# A minibinder on the strand surface of EthD

The binder covers a stretch of β-strands on EthD, a bacterial protein associated with ethyl tert-butyl ether degradation. This surface mixes hydrophobic and polar side chains and is bordered by loops. The 85-residue minibinder lays two helices across it.

Target sequence: MHQMMVVCVGDETHRFDRNYYTHTHLPLALACWQDYGLISAEAFYPASDRSGWLSIGVYTFACQQDVNWALESEQTKRVMADVVHFTDATTVIRSHFIPF

Starting binder: SELLEKAIREIMEVIRQSIQFMLSFLRQALELFRKELEKNGGKYAKEIAEKYARMIREVLQVMIYYMLRRIRQVLERFVEEVKRN

Co-folded model of the target and the binder:
């Protein structure tokens, strides 16, 4: 199994709707990418509001090719179009396994 | 034993993947730090450094937690396989 981790970078000046991310956005991502090998998606949130990040999404795929295949798919347009519904933050760090 | 060797290989792969995730995150986080310093002309460097250090620490803590959870899952499967044999 292979993960992609997405860090939404931001602070108190940004809007971030945790309920929407957990209960709407992550299920949308599962629906969009399940045919591309997405098995699960989890959310993590900072314990304090001084953390400099708003959320971490951890997306678990069956294999590494599934991550690239999903990201390059037309379904990714749907996932990215949903972002405005839970945050106005524009800075994202994306981490996944990259061969040398 | 073959079961133990399999579990060791799985744990080593979990660690290898986790290091790649941490390095990928760190490279990007440090680039954001550099850009913020340039945007401010080098002003507020101490405050900016403290902000990024806190973010990096907390995100790495989540990454380490997830790595340890995966290692625990490998060990639990190994124990169950030993019980069957």
């Amino acid at each position: 199994m292979h993960q992609m981790m997405v860090v939404c970078v931001g602070d108190e000046t940004h809007r971030f709707d945790r309920n929407y991310y957990t209960h709407t956005h992550l299920p949308l991502a599962l629906a969009c990418w399940q045919d591309y090998g997405l098995i699960s998606a989890e959310a993590f949130y900072p314990a304090s509001d001084r953390s400099g990040w708003l959320s971490i999404g951890v997306y678990t795929f069956a294999c590494q090719q599934d991550v690239n295949w999903a990201l390059e798919s037309e379904q990714t347009k749907r996932v990215m179009a949903d972002v405005v519904h839970f945050t106005d933050a524009t800075t994202v760090i994306r981490s996944h396994f990259i061969p040398f | 034993s073959e079961l133990l060797e399999k579990a060791i290989r799985e744990i080593m792969e979990v660690i290898r993947q986790s290091i790649q995730f941490m390095l990928s995150f760190l490279r990007q986080a440090l680039e954001l730090f550099r850009k913020e310093l340039e945007k401010n002309g080098g002003k507020y460097a101490k405050e900016i450094a403290e902000k990024y250090a806190r973010m990096i620490r907390e995100v790495l803590q989540v990454m380490i937690y997830y790595m340890l959870r995966r290692i625990r899952q490998v060990l639990e499967r190994f124990v169950e396989e030993v019980k069957r044999n």

All structures here are computer models, and the binding outcomes are predicted from them, not measured. Each trial edits the reference, meaning the best design so far, and its edits carry forward only if it becomes the new reference. Residues belong to the binder unless marked as the target's.

## Helix 1 and the adjoining face of helix 2

Trial 1. Arg16 in helix 1 rests against target Phe97, and Val62 in helix 2 against target Phe44 and Ile56. Does Arg16→Phe + Val62→Leu reduce the binder's affinity?

Prediction: No, it leaves it about as is, and the start remains the reference. Leu62 additionally reaches target Met5, while Phe16 finds no lasting partner. Helix 1 gains contacts near the target's C-terminus, but Phe25 loses its backbone hydrogen bond to target Ser95, so gains and losses may cancel.

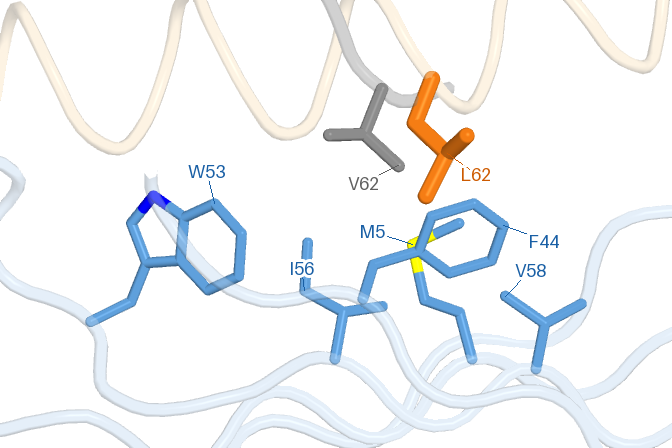
Val62→Leu near target Met5, Phe44 and Ile56, with the old side chain gray, the new one orange and target residues blue. Throughout, dashed lines are the polar contacts of just the one model drawn; a bond that most other predictions lack is treated as absent in the text.

Trial 2. Arg16 touches target Phe97, and Phe21 lies on target Gln3, Met5, His96 and Phe97. Would ordering Arg16→Phe + Phe21→Met give me a better binder?

Prediction: Yes, a better binder, which becomes the reference. Phe16 now meets target Phe97 and Phe100, Met21 trades target Phe97 for Ser95, and Gln17 gains a hydrogen bond to the backbone of target Met1. Since Phe16 brings no net gain in trial 1, flexible methionine may be the help, though neither edit is tested alone.

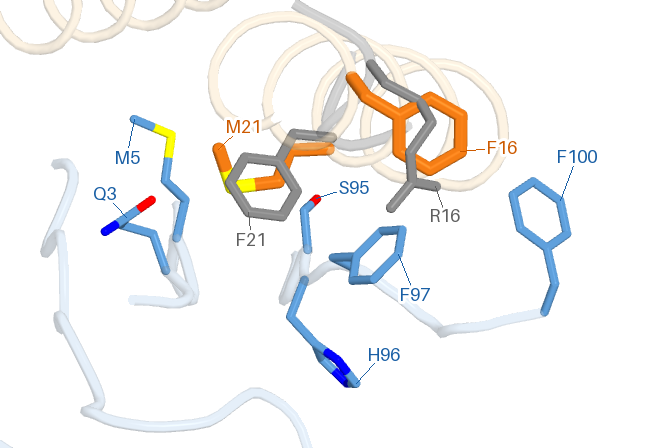
Arg16→Phe + Phe21→Met among target Gln3, Met5, Phe97 and Phe100.

Trial 3. Phe16 contacts target Phe97 and Phe100; Met21, target Gln3, Met5, Ser95 and His96; and Phe25, target Val7, Ile93 and Ser95. What would you anticipate from Phe16→Ser + Met21→Ile + Phe25→Tyr?

Prediction: An improvement, and all three edits enter the reference. Ile21 and Tyr25 keep their predecessors' partners, while Ser16 has none. The contacts do not explain the gain, although branched isoleucine may fit its site more snugly.

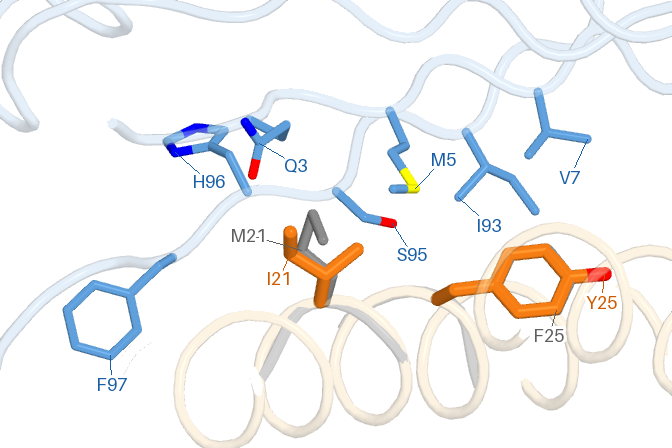
Met21→Ile + Phe25→Tyr beside target Met5, Val7, Ile93 and Ser95.

## The strands and their bordering loops

Trial 4. Ala29 grazes target Ile93, Arg54 hydrogen-bonds to target Ser48 and the Arg50 backbone, and Val59 nestles among target Val7, Trp53 and Ile56. Relative to the reference, would Ala29→Leu + Arg54→Pro + Val59→Glu raise or lower binding?

Prediction: Lower it sharply, most likely. The binder can no longer be placed reliably. Proline probably disrupts helix 2, and glutamate would bury a charge among hydrophobic groups; either could be enough.

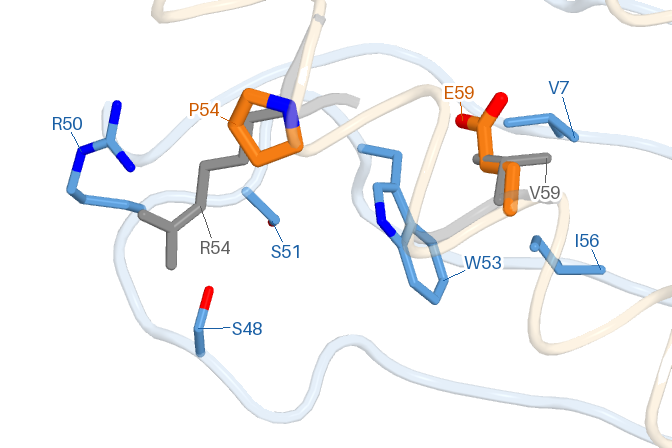
Arg54→Pro + Val59→Glu with target Val7, Ser48, Arg50, Trp53 and Ile56.

Trial 5. Glu13 has no regular partner, while Gln17 hydrogen-bonds to target His2 and the Met1 backbone. In the model, does Glu13→Tyr + Gln17→Arg tighten or loosen the complex?

Prediction: It loosens it. Tyr13 only brushes target His2, and Arg17 turns to target Gln64 and Phe97. These contacts apparently fail to replace glutamine's hold on the target's N-terminus.

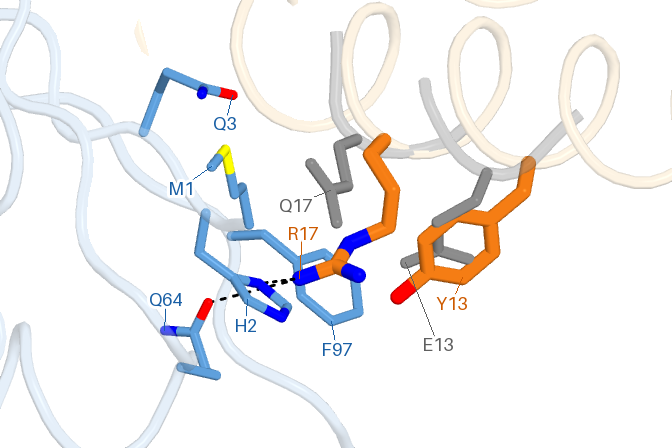
Glu13→Tyr + Gln17→Arg near target Met1, His2, Gln64 and Phe97.

Trial 6. Gln28 touches target Ile93 and bonds to the Arg94 backbone, Glu58 hydrogen-bonds to target Ser51 and Trp53, and Tyr65 leans on target Phe44. What is the call on Gln28→Val + Glu58→Leu + Tyr65→Arg: keep, cut or indifferent?

Prediction: Cut; binding worsens greatly, and no dependable arrangement emerges. Valine and leucine side chains cannot form those hydrogen bonds, and arginine gives up an aromatic pairing, so the cost may be shared.

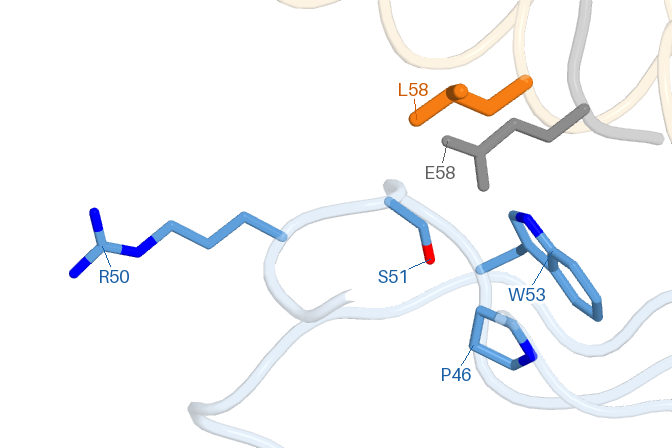
Glu58→Leu beside target Pro46, Arg50, Ser51 and Trp53.

## Along the target's C-terminal strand

Trial 7. Ile21 sits against target Gln3, Met5, Ser95 and His96, while Tyr25 covers target Val7 and Ile93 and has a backbone hydrogen bond with target Ser95. Does Ile21→Asn + Tyr25→Trp reduce affinity?

Prediction: Yes, by a lot. The binder shifts, taking Asn21 to target Phe97 and Ile98 and Trp25 to target Met5 and Ile93, and Gln28 loses its bond to target Arg94. A polar group at 21 and a larger ring at 25 plausibly unseat the helix together.

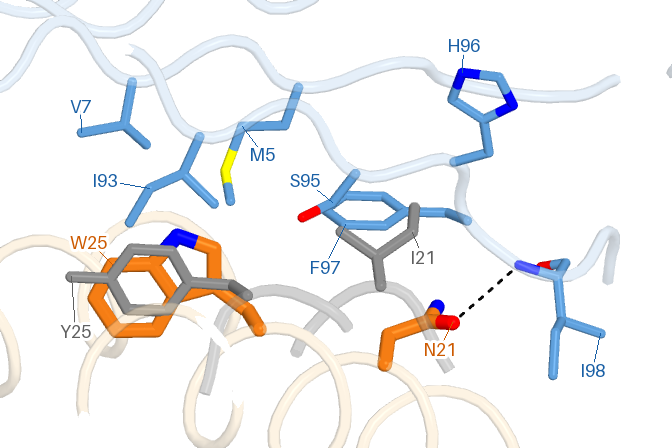
Ile21→Asn + Tyr25→Trp with target Met5, Val7, Ile93, Phe97 and Ile98.

Trial 8. Glu13 stays mostly clear of the target, and Ser24 touches target Ser95. Would ordering Glu13→Gln + Ser24→Gln give me a better binder?

Prediction: No, an equivalent one, so the reference stands. Gln13 remains unengaged, while Gln24 adds a hydrogen bond to the backbone of target His96. That bond may only repay the cost of displacing water.

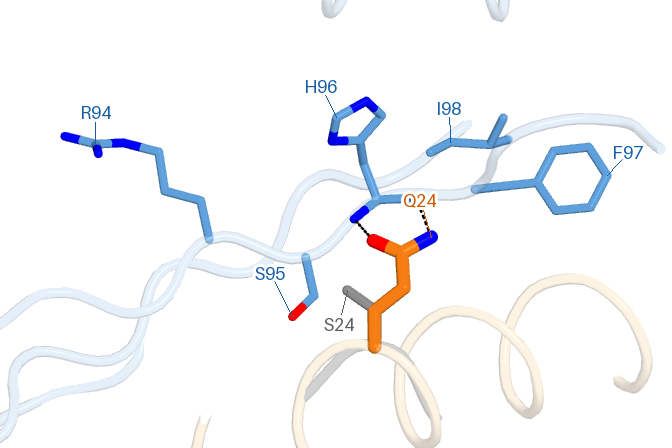
Ser24→Gln alongside target Ser95, His96 and Phe97.

## Helix 2 and the surface around target Trp53 and Phe44

Trial 9. Glu58 bonds to target Ser51 and Trp53, and Val62 contacts target Phe44, Trp53 and Ile56. Tyr66 spans target Gln3, Met5, Phe44 and Val58 and hydrogen-bonds to target Thr60. What would you anticipate from Glu58→His + Val62→Pro + Tyr66→Ala?

Prediction: A steep decline, with no trustworthy model of the complex. Proline likely distorts the helix, alanine offers little packing surface, and histidine may not reproduce glutamate's bonds.

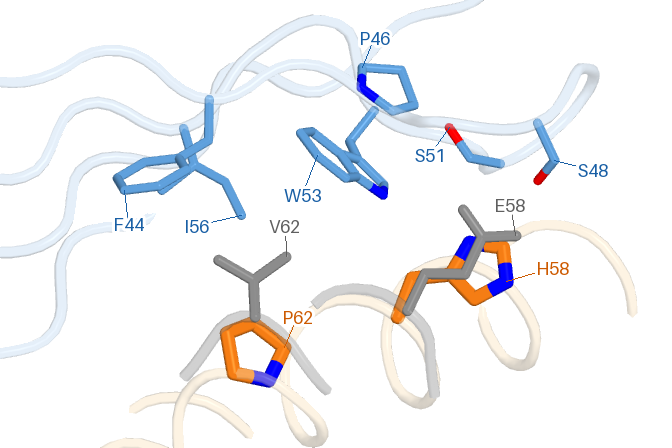
Glu58→His + Val62→Pro near target Phe44, Ser51, Trp53 and Ile56.

Trial 10. Met55 lies over target Val9, Gly52 and Trp53; Glu58 holds target Ser51 and Trp53; and Val62 meets target Phe44, Trp53 and Ile56. Would Met55→Leu + Glu58→Leu + Val62→Met raise or lower binding relative to the reference?

Prediction: Most likely lower it, and by a wide margin. The binder's placement becomes uncertain. Two edits preserve hydrophobic character, so suspicion falls on the lost glutamate, though Met62 might also crowd its site.

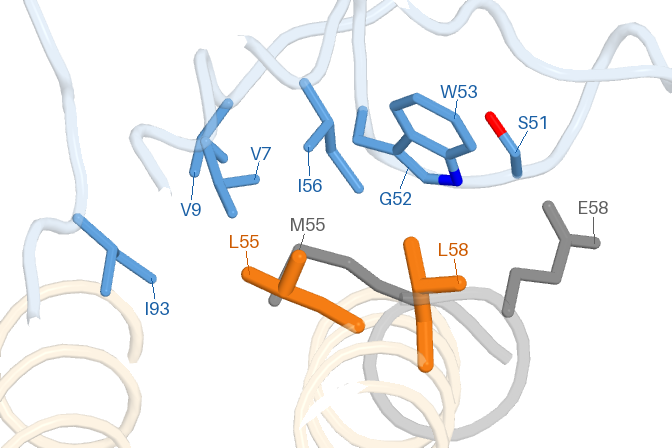
Met55→Leu + Glu58→Leu with target Val9, Ser51, Gly52 and Trp53.

Trial 11. Glu58 hydrogen-bonds to target Ser51 and Trp53, and Arg70 to target Gln3. Does Glu58→Val + Arg70→Phe tighten or loosen the modelled complex?

Prediction: It loosens it drastically, leaving no reliable docking position. Both edits put nonpolar groups opposite hydrogen-bonding partners, which probably removes anchors at both ends of helix 2's contact face.

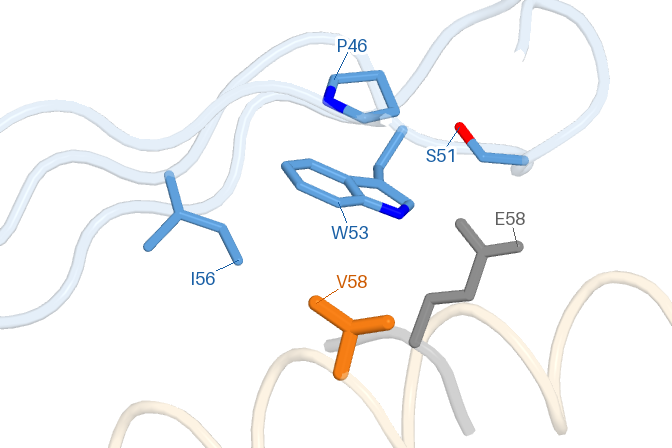
Glu58→Val near target Pro46, Ser51, Trp53 and Ile56.

Trial 12. Gln28 bonds to the backbone of target Arg94 and rests on target Ile93, which Ala29 just reaches; Tyr65 contacts target Phe44. Is Gln28→Phe + Ala29→Lys + Tyr65→Arg one to keep, cut or treat with indifference?

Prediction: Cut; binding is far worse, and the model settles on no clear complex. Glu58 is intact here, which suggests that Gln28 or Tyr65 matters too, unless the added lysine is responsible.

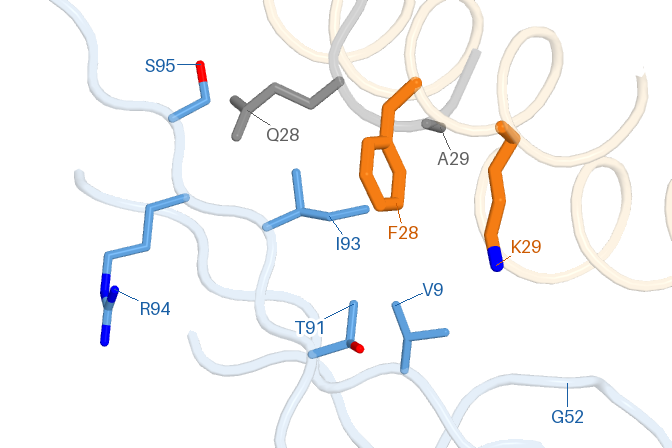
Gln28→Phe + Ala29→Lys beside target Thr91, Ile93 and Arg94.

## Around target Gln3 and Met5, and out to the rim

Trial 13. Ile21 and Tyr66 both touch target Gln3 and Met5, Tyr66 also bonds to target Thr60, and Met55 covers target Val9, Gly52 and Trp53. Does Ile21→Met + Met55→Phe + Tyr66→Leu reduce affinity?

Prediction: No, it stays about level, and the reference is unchanged. Met21 touches target Gln3 and His96; Phe55, target Val7, Trp53 and Ile93; and Leu66, target Phe44 and Val58. Tyrosine's hydrogen bond seems dispensable when hydrophobic packing remains.

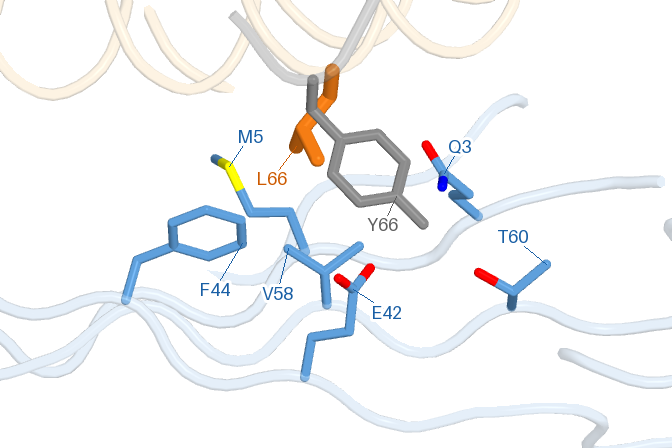
Tyr66→Leu among target Met5, Phe44, Val58 and Thr60.

Trial 14. Ile21 contacts target Met5 and its neighbors, Leu32 lies on target Thr91 and Ile93, and Arg69 forms a salt bridge with target Glu42. Would ordering Ile21→His + Leu32→Gln + Arg69→Glu give me a better binder?

Prediction: No, a worse one. His21 hydrogen-bonds to target Ser95 but leaves target Met5, Tyr25 loses target Val7 and Ser95, and Gln32 keeps leucine's partners. Glu69 forfeits the salt bridge, so charge reversal and poorer packing may both contribute.

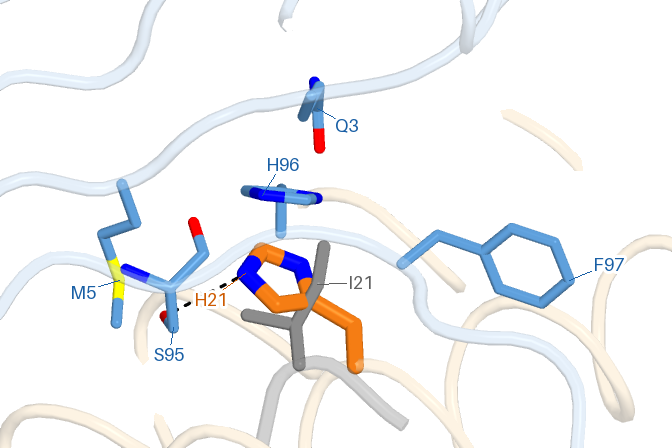
Ile21→His with target Gln3, Met5, Ser95 and His96.

Trial 15. Ile21 meets target Gln3, Met5, Ser95 and His96, and Arg70 hydrogen-bonds to target Gln3. If you tried Ile21→Met + Arg70→Gln, what would you anticipate?

Prediction: A decline. Met21 keeps those partners except target Ser95, while Gln70 scarcely reaches target Gln3. The shorter, neutral side chain at 70 is a plausible cause, although methionine may share the blame.

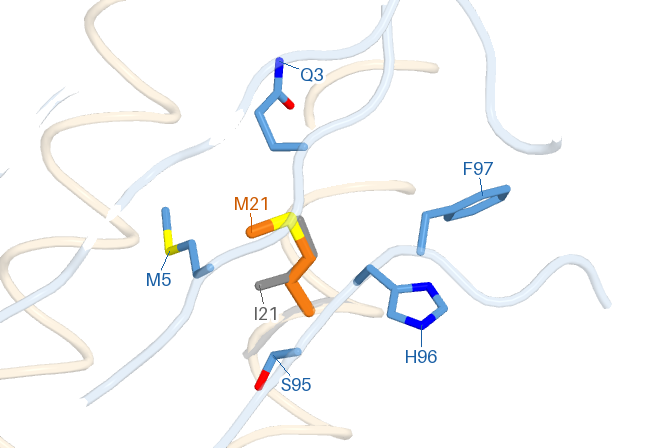
Ile21→Met beside target Gln3, Met5, Ser95 and His96.

Trial 16. Ser16 has no stable contact, Tyr25 covers target Val7 and Ile93, and Tyr66 contacts target Gln3, Met5, Phe44, Val58 and Thr60. Relative to the reference, would Ser16→Arg + Tyr25→Phe + Tyr66→Val raise or lower binding?

Prediction: Raise it, most likely, and this becomes the reference. Arg16 stays free and Phe25 retains tyrosine's contacts. Val66 keeps target Met5, Phe44 and Val58, while Arg70 moves its hydrogen bond from target Gln3 to the Met1 backbone. A compact hydrophobe at 66 may let the helix settle better, though its effect is not isolated.

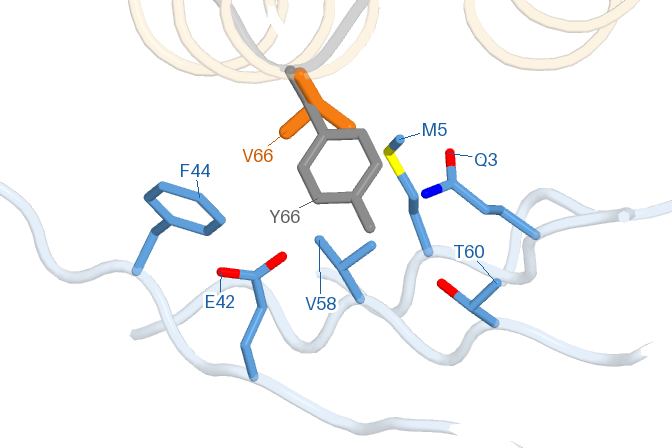
Tyr66→Val among target Gln3, Met5, Phe44, Val58 and Thr60.

Trial 17. Met55 rests on target Gly52 and Trp53, Val62 on target Phe44, Trp53 and Ile56, and Arg70 bonds to target Met1. In the model, does Met55→Tyr + Val62→Met + Arg70→Val tighten or loosen the complex?

Prediction: It loosens it severely, and the binder has no well-defined position. Larger residues at 55 and 62 may crowd the interface, while valine at 70 cannot supply arginine's hydrogen bond.

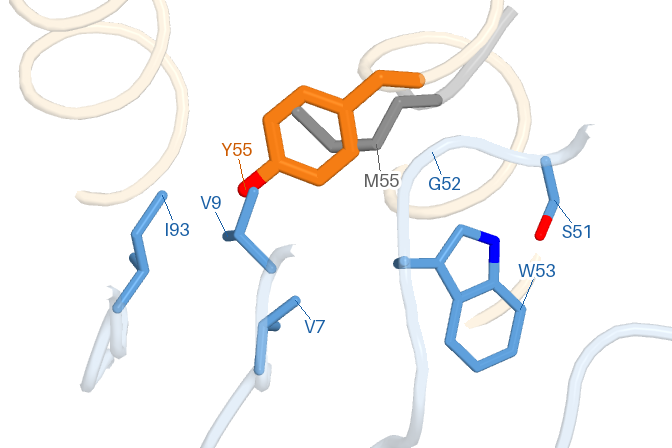
Met55→Tyr near target Val9, Gly52 and Trp53.

Trial 18. Ile21 touches target Gln3, Met5 and Ser95; Ser24, target Ser95; and Arg70, target Met1 and Gln3. What is the call on Ile21→Met + Ser24→Glu + Arg70→Gln: keep, cut or indifferent?

Prediction: Cut; binding worsens. Met21 swaps target Ser95 for His96, Glu24 stays on target Ser95, and Gln70 only skims target Gln3. Gln17 and Phe25 each lose a hydrogen bond as well. The resemblance to trial 15 points to the two shared edits.

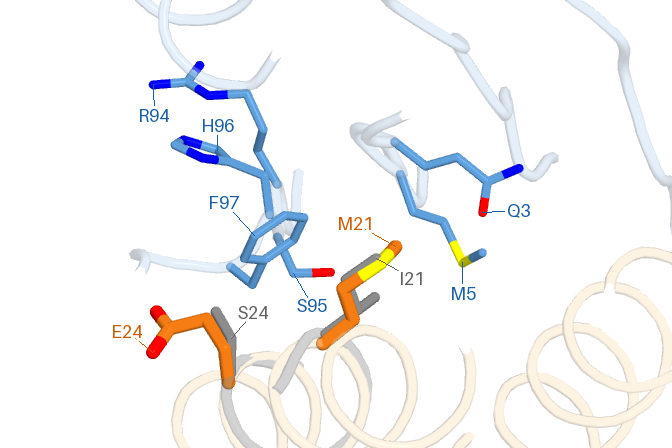
Ile21→Met + Ser24→Glu with target Gln3, Met5, Ser95 and His96.

## The whole interface

The best design overall comes from trial 16 and is predicted to bind far better than the start. Positions 16 and 25 end as they begin, so the net difference is Phe21→Ile + Tyr66→Val.

Final binder: SELLEKAIREIMEVIRQSIQIMLSFLRQALELFRKELEKNGGKYAKEIAEKYARMIREVLQVMIYVMLRRIRQVLERFVEEVKRN

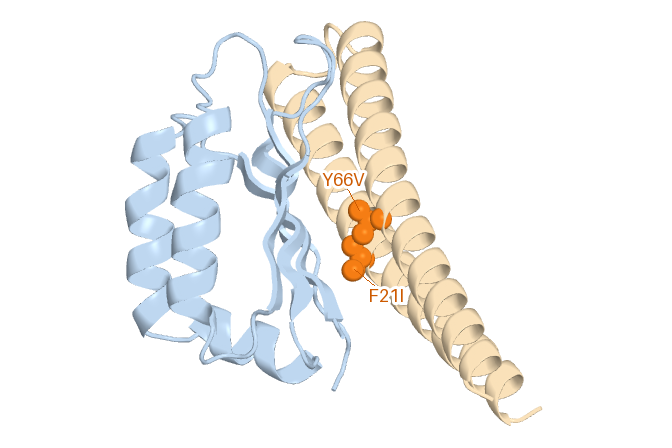
The final complex, with the target pale blue, the binder pale orange and the side chains that differ from the start as orange spheres.

What does this target want from a binder?

The predictions favor compact, branched hydrophobes at 21 and 66, both against target Met5, over the starting pair of aromatic rings. Around them, the favored designs have phenylalanine or tyrosine at 25 over target Val7 and Ile93, with Met55, Val59, Val62 and Tyr65 covering the patch formed by target Trp53, Ile56 and Phe44.

They also favor polar anchors around this core. Every variant lacking Glu58, the partner of target Ser51 and Trp53, is predicted to bind far worse. Gln17 and Arg70 hold the target's N-terminus, Gln28 bonds to the backbone of target Arg94, and Arg69 pairs with target Glu42.

The predictions disfavor replacing these anchors, putting proline in helix 2, placing polar or charged groups at 21 or 59, and using methionine at 62 or arginine at 65. These cautions all come from combined edits, so the part played by any single position remains an inference.